Target, a GNAT family N-acetyltransferase from Pseudomonadota: MSSDRAHPSAASPLPLSPDGRGKGPPAEGSGKGEGDAIHYRDTTPADLPAIDALFRDSFVATFGHLYRPADLAAFLGKFTPEAWAEEFATPGVAIRIAEDAEGLLGYCKIGPVTLPVEPGPPAIELRQLYLDARGKGSGAAQALIDWAVETARAQAAERIVLSVYVDNHRAKRFYARLGFREIGIYHFRVGDHLDEDRLMSLDL

Starting binder, a nanobody (VHH): EVQLVESGGGLVQAGGSLRLFCAASGFTVSRYYMAWLRQAPGKRREWVALILKDGYTFYADSVKDRFTISRDNAKNTVSLQMNSLKPEDTAIYFCARLGTSSRSLWGQGTQVTVSS

Predicted complex (target, then binder):
């Protein structure tokens, strides 16, 4: 297995779509009625196909223009059903979904640290945060992050670490507002393409 | 009211081709993630192909370059073109509208049998 290729357990860029409205109060920008209540729950293996589809859709929509088709295909091809199931079964990995009556709105995945952060207090990695268009501006991103913080504390973690693409300014601002601070540079590989990411950390 | 109906299965010689169709009613296929899955005798159900809302497609390694998923929005159908068929492609093929566990919609399936 090549050490330079993206791995299913490696952190993907965390896209908050530029056309999302998730910075304001949850109820005003979205316009959803009472029947559109968002439910949050832990993932089961039966949810993984829908999660994978949302991941692929969100990744392509947010980052697809950065890569040659072959690099994108090689990267996304590593996220097989078997890879998702294996990661999901790994101790310390947890996935929370946000859903409404029409289906999946978003998810957040945390797990053991794979990022090259300095040794220090116990840490958990925020590996993925992806939202469908219907989930943007709904408050789902905040609720999923609140879950990640609560879960990390329950696992006795003292930090949450993540990486974010250097030019994903909206995501960087979102994490900064939550108290994440930049702590270094990380190079993320998509096929043969090498991205520059920023490592960020939140003290719990 | 909401249904998926597969058709186009049958017996085919190894090396041959077959096209499966999935007709959807009660919803618009382009508004959802649509997939083909298959289940061989004695094996777990495995995904085969996925088409995103914008038409982007993905394939399992075992079928890459041989199978093509496509969508006809005017007819509200999803199809699977299967070329260079092998005996290991023998399975019941299911069309699916992906959702969380209780909200996924499945068809009844269509049998594909590939003889040597």
């Amino acid at each position: 297995m090549s050490s330079d290729r993206a791995h299913p357990s490696a952190a993907s860029p965390l896209p908050l779509s530029p056309d999302g409205r998730g910075k304001g109060p949850p109820a005003e920008g979205s316009g959803k009625g009472e029947g559109d209540a968002i439910h949050y729950r832990d993932t089961t293996p039966a949810d993984l196909p829908a999660i994978d589809a949302l991941f692929r859709d969100s990744f392509v929509a947010t980052f697809g223009h950065l890569y040659r088709p072959a690099d994108l295909a090689a990267f996304l091809g590593k996220f097989t059903p078997e890879a998702w199931a294996e990661e999901f079964a790994t101790p310390g990995v947890a996935i929370r979904i946000a859903e409404d009556a029409e289906g999946l709105l978003g998810y957040c995945k945390i797990g053991p640290v794979t990022l090259p952060v300095e040794p220090g207090p116990p840490a958990i990695e925020l590996r993925q945060l992806y939202l469908d268009a219907r989930g943007k501006g709904s408050g789902a991103a905040q609720a999923l992050i609140d879950w990640a913080v609560e879960t990390a504390r329950a696992q006795a973690a003292e930090r949450i670490v993540l990486s974010v693409y250097v030019d994903n300014h909206r995501a960087k601002r979102f994490y900064a507002r939550l108290g994440f601070r930049e702590i270094g540079i990380y190079h993320f590989r998509v096929g043969d393409h090498l991205d520059e990411d920023r490592l960020m950390s939140l003290d719990l | 009211e909401v249904q998926l109906v597969e058709s186009g299965g049958g017996l085919v010689q190894a090396g041959g081709s077959l096209r499966l169709f999935c007709a959807a009613s009660g919803f618009t296929v382009s508004r959802y993630y649509m997939a083909w899955l298959r289940q061989a005798p004695g094996k777990r159900r495995e995904w085969v192909a996925l088409i995103l809302k914008d038409g982007y497609t993905f394939y399992a390694d075992s079928v890459k370059d041989r199978f093509t998923i496509s969508r006809d929005n005017a007819k509200n159908t999803v199809s699977l073109q299967m070329n260079s068929l092998k005996p290991e492609d023998t399975a019941i093929y299911f069309c699916a509208r992906l959702g969380t566990s209780s909200r996924s919609l499945w068809g009844q399936g269509t049998q594909v049998t590939v003889s040597s």

Numbering runs sequentially along each chain as shown, not by an antibody numbering scheme. Every pose and every better-or-worse call below is a computed prediction; none has been checked by measurement.

The site under study lies on one face of the target. Helices supply D47, P49, A50, D52, A53, L54, R56, D57, V60, A61, L76 and P81. Strands add R41, I97 and E99, and loops add A101, E102, G103, L104 and D132. Two features stand out: many acids (D47, D52, D57, E99, E102, D132) and, between them, small greasy patches such as A50, A53, V60 and A61. The starting binder has no pose the model is sure of, so its contacts cannot be listed. Each round tests an edit on the template, the best design so far.

**Round 1: F58L**

The edit swaps phenylalanine for leucine at position 58 of the binder's CDR2. With no reliable pose for the template, what F58 touches is unknown. The binder bearing F58L is predicted to engage the target less tightly than the template does, by a plain margin. The variant has no trustworthy pose either, so contacts cannot explain the result. Leucine is still greasy but lacks the aromatic ring, which may matter here. The template stays as it was.

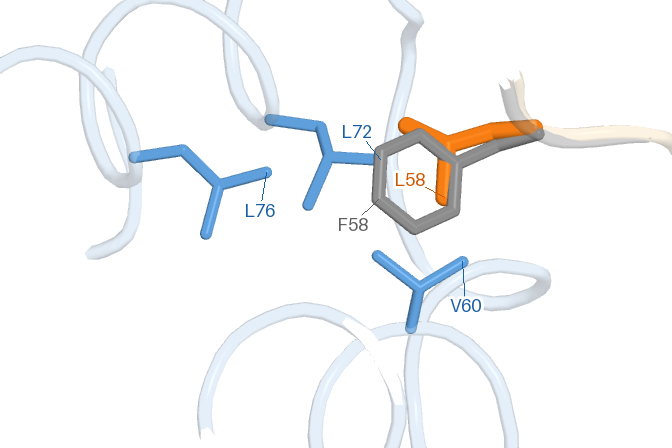
Close-up of F58L, with the old side chain in gray, the new one in orange and target residues V60, L72 and L76 in blue; the old binder is laid onto the new pose. Here and below, any dashes link polar atoms that lie close in one sampled model; the text counts only contacts that most of the models share.

**Round 2: L50F/F58Y**

Two CDR2 residues change together: leucine 50 becomes phenylalanine, and phenylalanine 58 becomes tyrosine. The old contacts of both are still unknown. For L50F/F58Y, the predicted affinity shows a plain loss. Again no dependable pose emerges, and the contacts leave the result unexplained. The pair adds bulk at 50 and a polar hydroxyl at 58, and nothing here separates the two effects. The template is unchanged.

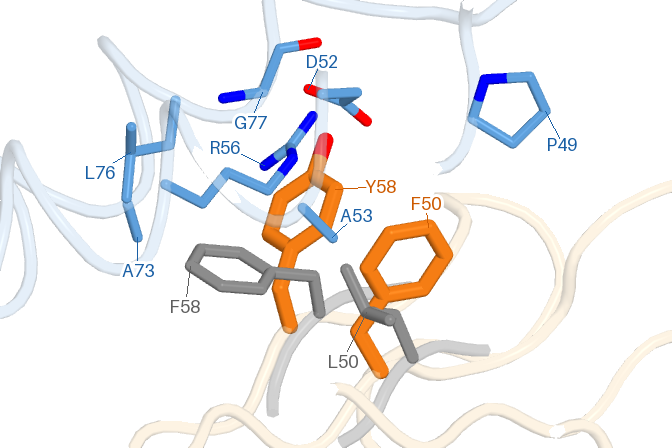
Close-up of L50F/F58Y, with target residues P49, D52, A53, R56, A73, L76 and G77 drawn.

**Round 3: D54G**

Aspartate 54, also in CDR2, becomes glycine. The edit removes a negative charge and the whole side chain with it; the old contacts are not known. Engineered into the template, the D54G mutation is predicted to tighten binding to the target by a large margin. A pose can now be read, and G54 makes only slight contact with the target's D57. Since D57 is itself an acid, the likely reason is relief from repulsion between like charges. D54G is carried forward.

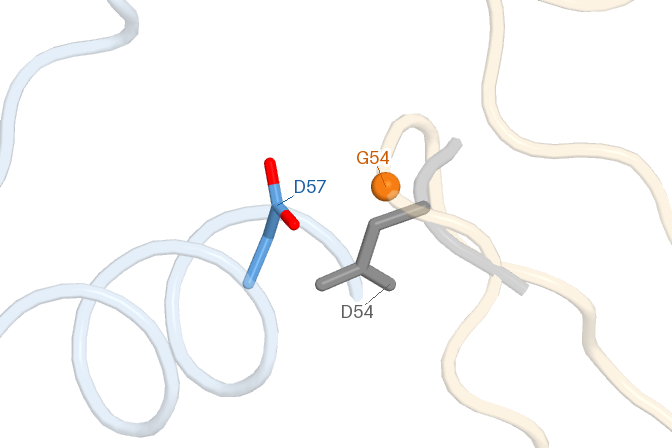
Close-up of D54G, with target residue D57 drawn.

**Round 4: Y32E**

In CDR1, tyrosine 32 becomes glutamate. In the template, Y32 lightly touches the target's E102. Y32E appears beneficial to binding in the predictions, a plain gain. Yet E32 itself has no lasting contact with the target. The visible changes are in CDR3: L98 now packs against P49, T100 against D47, and the R103 side chain hydrogen-bonds to the backbone of E102 while giving up its salt bridge with E99. The gain may come through this rearranged loop, but the contacts do not show how position 32 would cause it. Y32E joins the template.

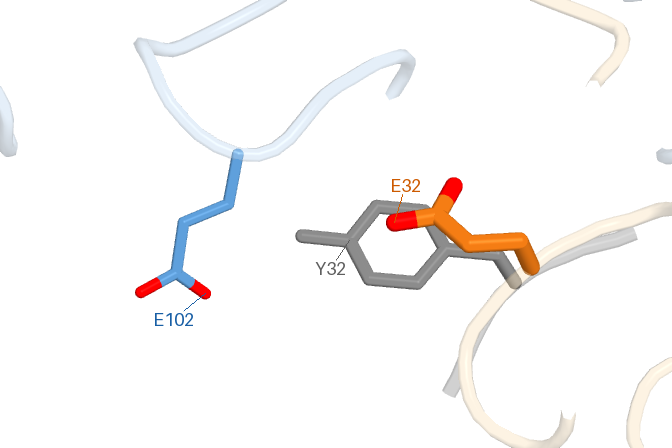
Close-up of Y32E, with target residue E102 drawn.

**Round 5: L50V**

Leucine 50 becomes valine, a slightly shorter greasy residue. In the template, L50 packs against the target's A53. With L50V in place, predicted binding stays about level. V50 loses steady contact with the target. Elsewhere, the backbone of G54 hydrogen-bonds to D57 and Y56 reaches L76, while Y33 loses its hydrogen bond to D57, F58 its packing on L76 and L98 its packing on P49. Gains and losses may roughly cancel. The template keeps L50.

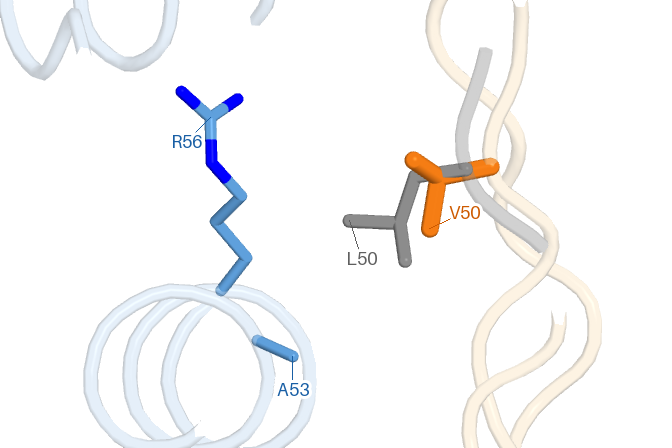
Close-up of L50V, with target residues A53 and R56 drawn.

**Round 6: Y56I**

Tyrosine 56 in CDR2 becomes isoleucine. Y56 packs against V60, a greasy residue on a target helix. Predicted binding is what is examined for the Y56I variant, and the result is a large loss relative to the template. The model no longer finds a reliable pose. Isoleucine is greasy enough for V60, so the missing aromatic ring or hydroxyl is the likelier problem. The template stands.

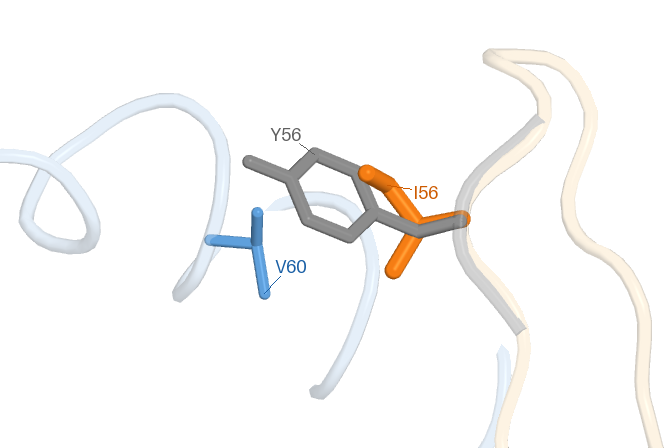
Close-up of Y56I, with the variant laid onto the earlier design's pose and target residue V60 drawn.

**Round 7: T100Y**

Threonine 100, in CDR3, becomes tyrosine. T100 is well embedded: it packs against D47, I97 and L104 and hydrogen-bonds to E99. The binder bearing T100Y is predicted to engage the target far less tightly than the template does. The confident pose is gone, so there are no new contacts to read. Tyrosine is much larger than threonine and probably does not fit in the same space. T100 is retained.

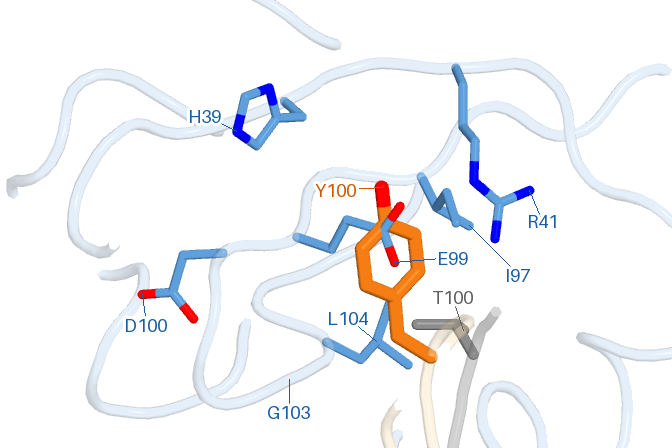
Close-up of T100Y, with the variant laid onto the earlier design's pose and target residues H39, R41, I97, E99, D100, G103 and L104 drawn.

**Round 8: Y56P**

Position 56 comes up again, this time with proline replacing the tyrosine that packs against V60. For Y56P, the predicted affinity shows a large loss. As with isoleucine at this position, the pose can no longer be trusted. Both replacements lack tyrosine's ring and hydroxyl, which is the simplest reading that fits the two results. The template still has Y56.

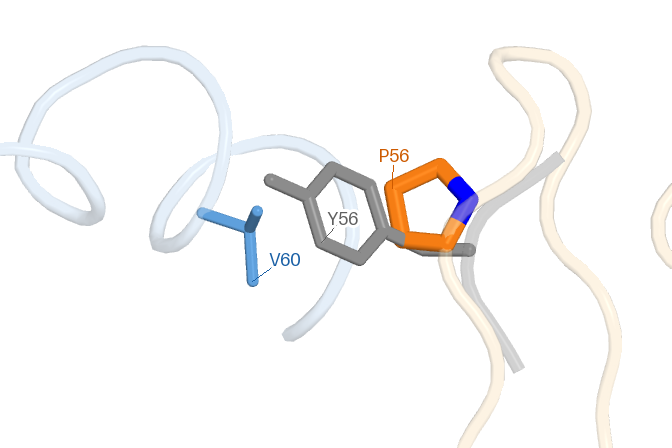
Close-up of Y56P, with target residue V60 drawn.

**Round 9: G54M/S104D**

Glycine 54 becomes methionine and, in CDR3, serine 104 becomes aspartate. G54 only grazes D57, and S104 has no lasting contact with the target. Engineered into the template, the G54M/S104D pair is predicted to loosen binding to the target by a large margin. No reliable pose remains, so the contacts give no explanation. A new acid facing an acid-rich site is one possible cause, but the pair cannot be split from this result. Neither edit is kept.

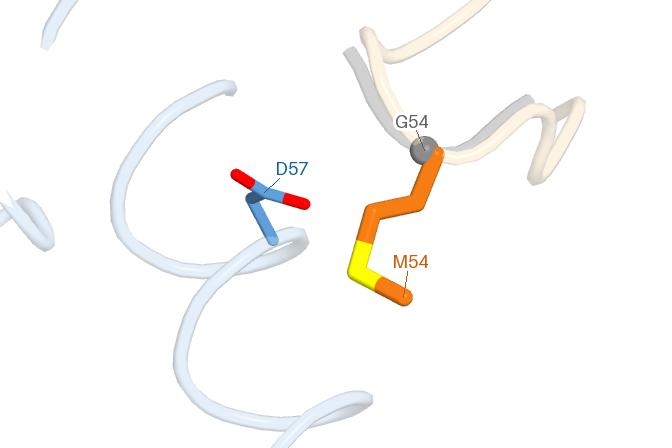
Close-up of G54M from the G54M/S104D pair, with the variant laid onto the earlier design's pose and target residue D57 drawn.

**Round 10: G99R**

Glycine 99 in CDR3 becomes arginine, adding a long, positively charged side chain. G99 makes only slight contact with A46 and A50. G99R appears detrimental to binding in the predictions, a plain loss. The new side chain does find partners: it packs on E102 and G103 and hydrogen-bonds to the backbone of E102. But R103 loses its own packing and hydrogen bond at E102, and S101 loses its hydrogen bond to R41. The new arginine seems to displace existing contacts more than it adds to them. G99 stays.

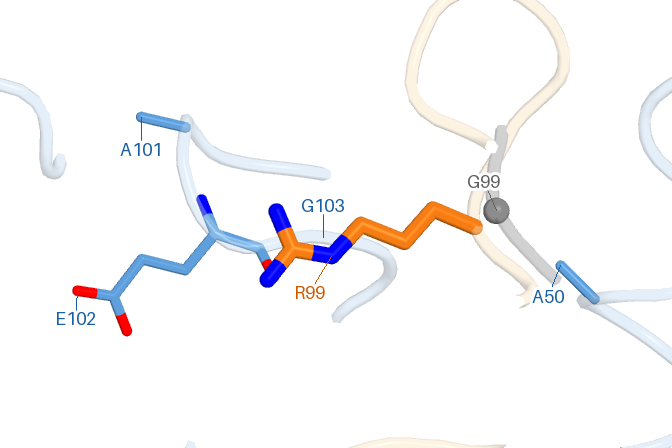
Close-up of G99R, with target residues A50, A101, E102 and G103 drawn.

**Round 11: G54M/S101A**

Methionine replaces glycine 54, which grazes D57, and alanine replaces serine 101, which hydrogen-bonds to R41. With G54M/S101A in place, predicted binding falls plainly. M54 packs on D57, V60 and A61. A101 makes a backbone hydrogen bond to D47, but the bond to R41 is gone, and T100 no longer packs on I97. Alanine has no hydroxyl, so the lost polar contact may outweigh the new packing, though the pair does not isolate either edit. The template does not change.

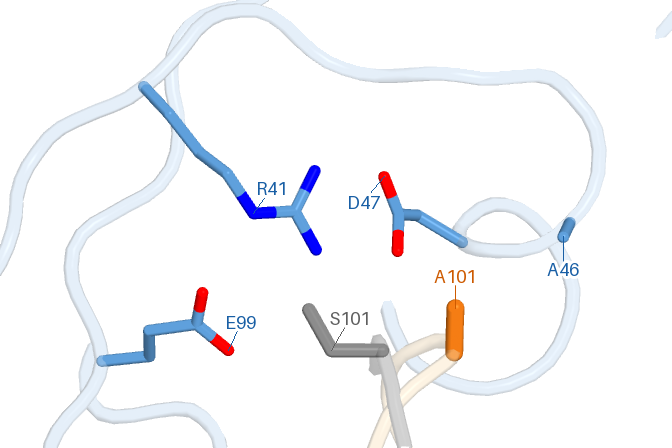
Close-up of S101A from the G54M/S101A pair, with target residues R41, A46, D47 and E99 drawn.

**Round 12: Y33F**

Tyrosine 33 in CDR1 becomes phenylalanine, which removes one hydroxyl and keeps the ring. Y33 packs on A53, L54 and D57 and hydrogen-bonds to D57. Predicted binding is what is examined for the Y33F variant, and the result is a large loss relative to the template. F33 keeps all the packing but not the hydrogen bond, and T100 loses its contact with D47. The hydroxyl's bond to an acid is the likely missing piece. Y33 stays.

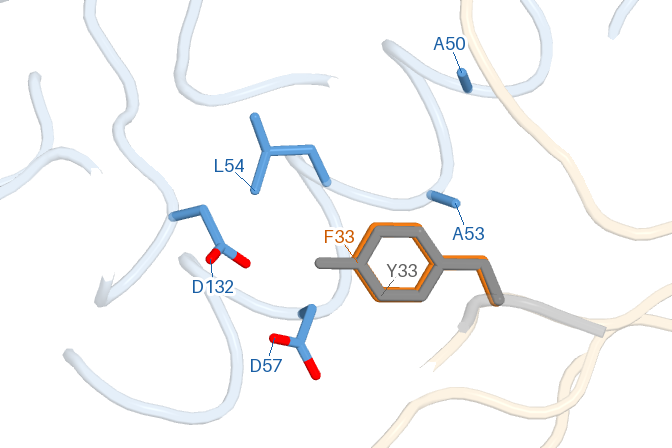
Close-up of Y33F, with target residues A50, A53, L54, D57 and D132 drawn.

**Round 13: L52I/G54M**

Two CDR2 edits come together. L52, which packs on A53, R56 and D57, becomes isoleucine; G54, which only grazes D57, becomes methionine. The binder bearing L52I/G54M is predicted to engage the target more tightly than the template does, by a plain margin. I52 keeps R56 and D57 but leaves A53. M54 packs on V60 and A61, and the backbones of M54 and K53 both hydrogen-bond to D57, while Y33 gives up its bond there. Methionine's greasy side chain suits V60 and A61, though the credit cannot be divided between the edits. Both enter the template.

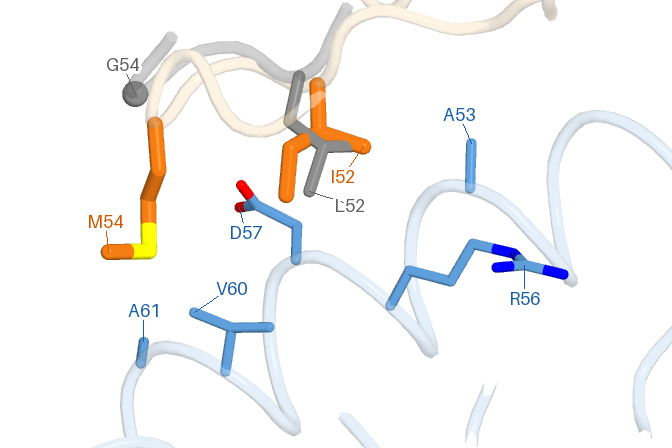
Close-up of L52I/G54M, with target residues A53, R56, D57, V60 and A61 drawn.

**Round 14: Y33D**

Tyrosine 33 becomes aspartate. In the current template, Y33 packs on A53, L54 and D57 and hydrogen-bonds to D132. For Y33D, the predicted affinity shows a large loss. The confident pose disappears. Aspartate lacks the ring and would bring a negative charge close to D57 and D132, so repulsion is a reasonable inference. Y33 is kept.

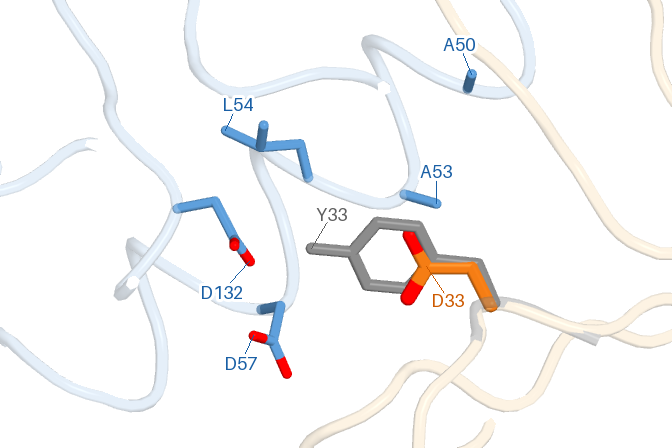
Close-up of Y33D, with the variant laid onto the earlier design's pose and target residues A50, A53, L54, D57 and D132 drawn.

**Round 15: F58L/G99N**

Leucine replaces F58, which packs on R56 and L76, and asparagine replaces G99, which slightly touches A50. Engineered into the template, the F58L/G99N pair is predicted to loosen binding to the target by a large margin. L58 keeps R56 but loses L76, which Y56 now reaches. N99 packs on G103 and hydrogen-bonds to the backbone of L104. Around it, L98 leaves A50, and T100 trades D47 and I97 for packing on E99. The new polar contact may not repay the disturbed CDR3 packing, but the two edits are not separated. Neither is kept.

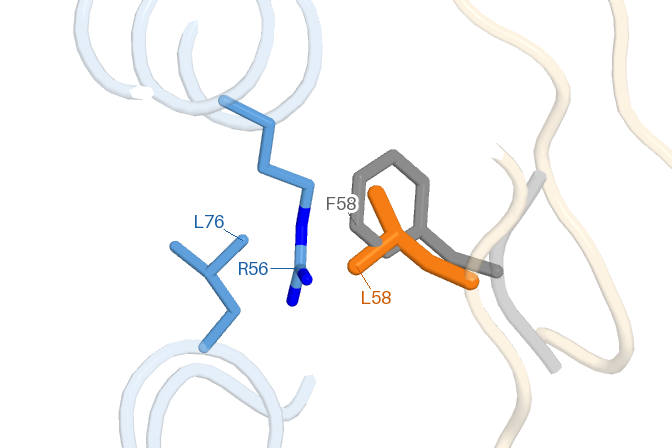
Close-up of F58L from the F58L/G99N pair, with target residues R56 and L76 drawn.

**Round 16: M54L**

Methionine 54 becomes leucine. M54 packs on V60 and A61, and its backbone hydrogen-bonds to D57. M54L appears inconsequential for binding in the predictions. L54 keeps all of those contacts and also packs on D57. The two side chains are both greasy and similar in size, which probably explains the parity. The template keeps M54.

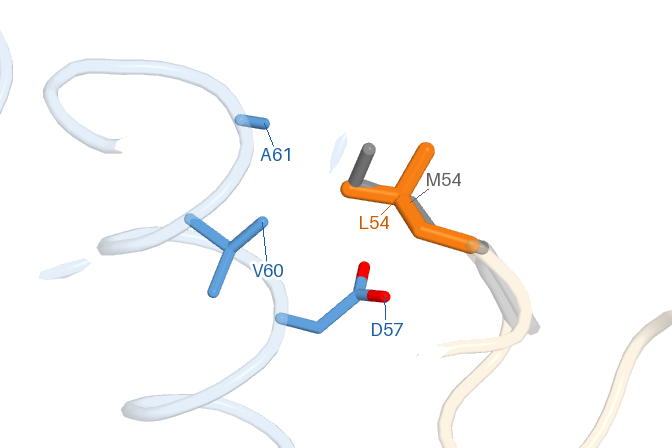
Close-up of M54L, with target residues D57, V60 and A61 drawn.

**The best design and what the target wants**

The best design overall is the template set in round 13. It differs from the starting binder by Y32E, L52I and D54M, is predicted to bind far better, and has a confident modelled pose: EVQLVESGGGLVQAGGSLRLFCAASGFTVSREYMAWLRQAPGKRREWVALIIKMGYTFYADSVKDRFTISRDNAKNTVSLQMNSLKPEDTAIYFCARLGTSSRSLWGQGTQVTVSS

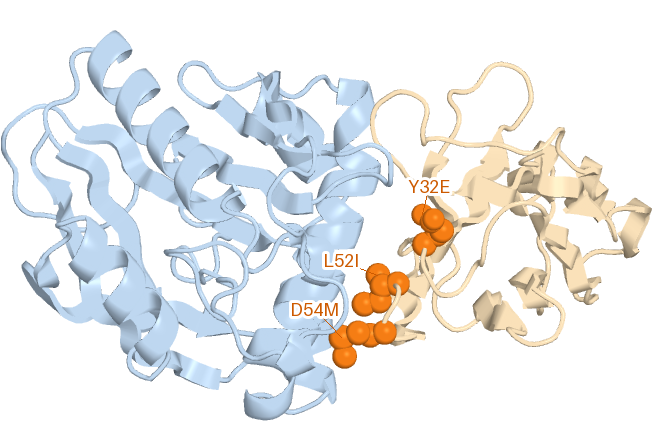
The whole final complex, with the target in pale blue, the binder in pale orange and the side chains that differ from the start shown as orange spheres.

The predictions favor a binder that packs greasy and aromatic side chains between the target's acids and offers those acids hydrogen bonds or positive charge.

In CDR1, position 33 calls for tyrosine, ring and hydroxyl together: phenylalanine and aspartate both lose heavily. Glutamate at 32 is favored over tyrosine, for reasons the contacts leave unclear.

In CDR2, position 54 should not be acidic beside D57. Glycine is far better than aspartate there, and methionine or leucine can cover V60 and A61. Methionine's benefit was seen only alongside L52I, and it did not rescue the pairs with S104D or S101A. Position 56 favors tyrosine over isoleucine or proline. Phenylalanine is the safest choice at 58, since every edit there lost, though two of the three came in pairs. Position 50 tolerates leucine or valine; phenylalanine was tried only in a losing pair. K53 was never varied, but its modelled salt bridge with D132 suits an acidic site.

In CDR3, the predictions favor small residues: glycine at 99 and threonine at 100, where tyrosine costs a great deal. Serine at 101, with its hydrogen bonds to R41 and E99, looks worth keeping, though its only test was in a pair. R103, also never varied, packs on E102 and G103 and bonds to the backbone of E102.

What to avoid, then, is new negative charge near D57 and D132, bulk in the tightly packed part of CDR3, and the loss of the tyrosines at 33 and 56. A new contact is not a gain in itself: arginine at 99 made several, and the predicted binding still fell.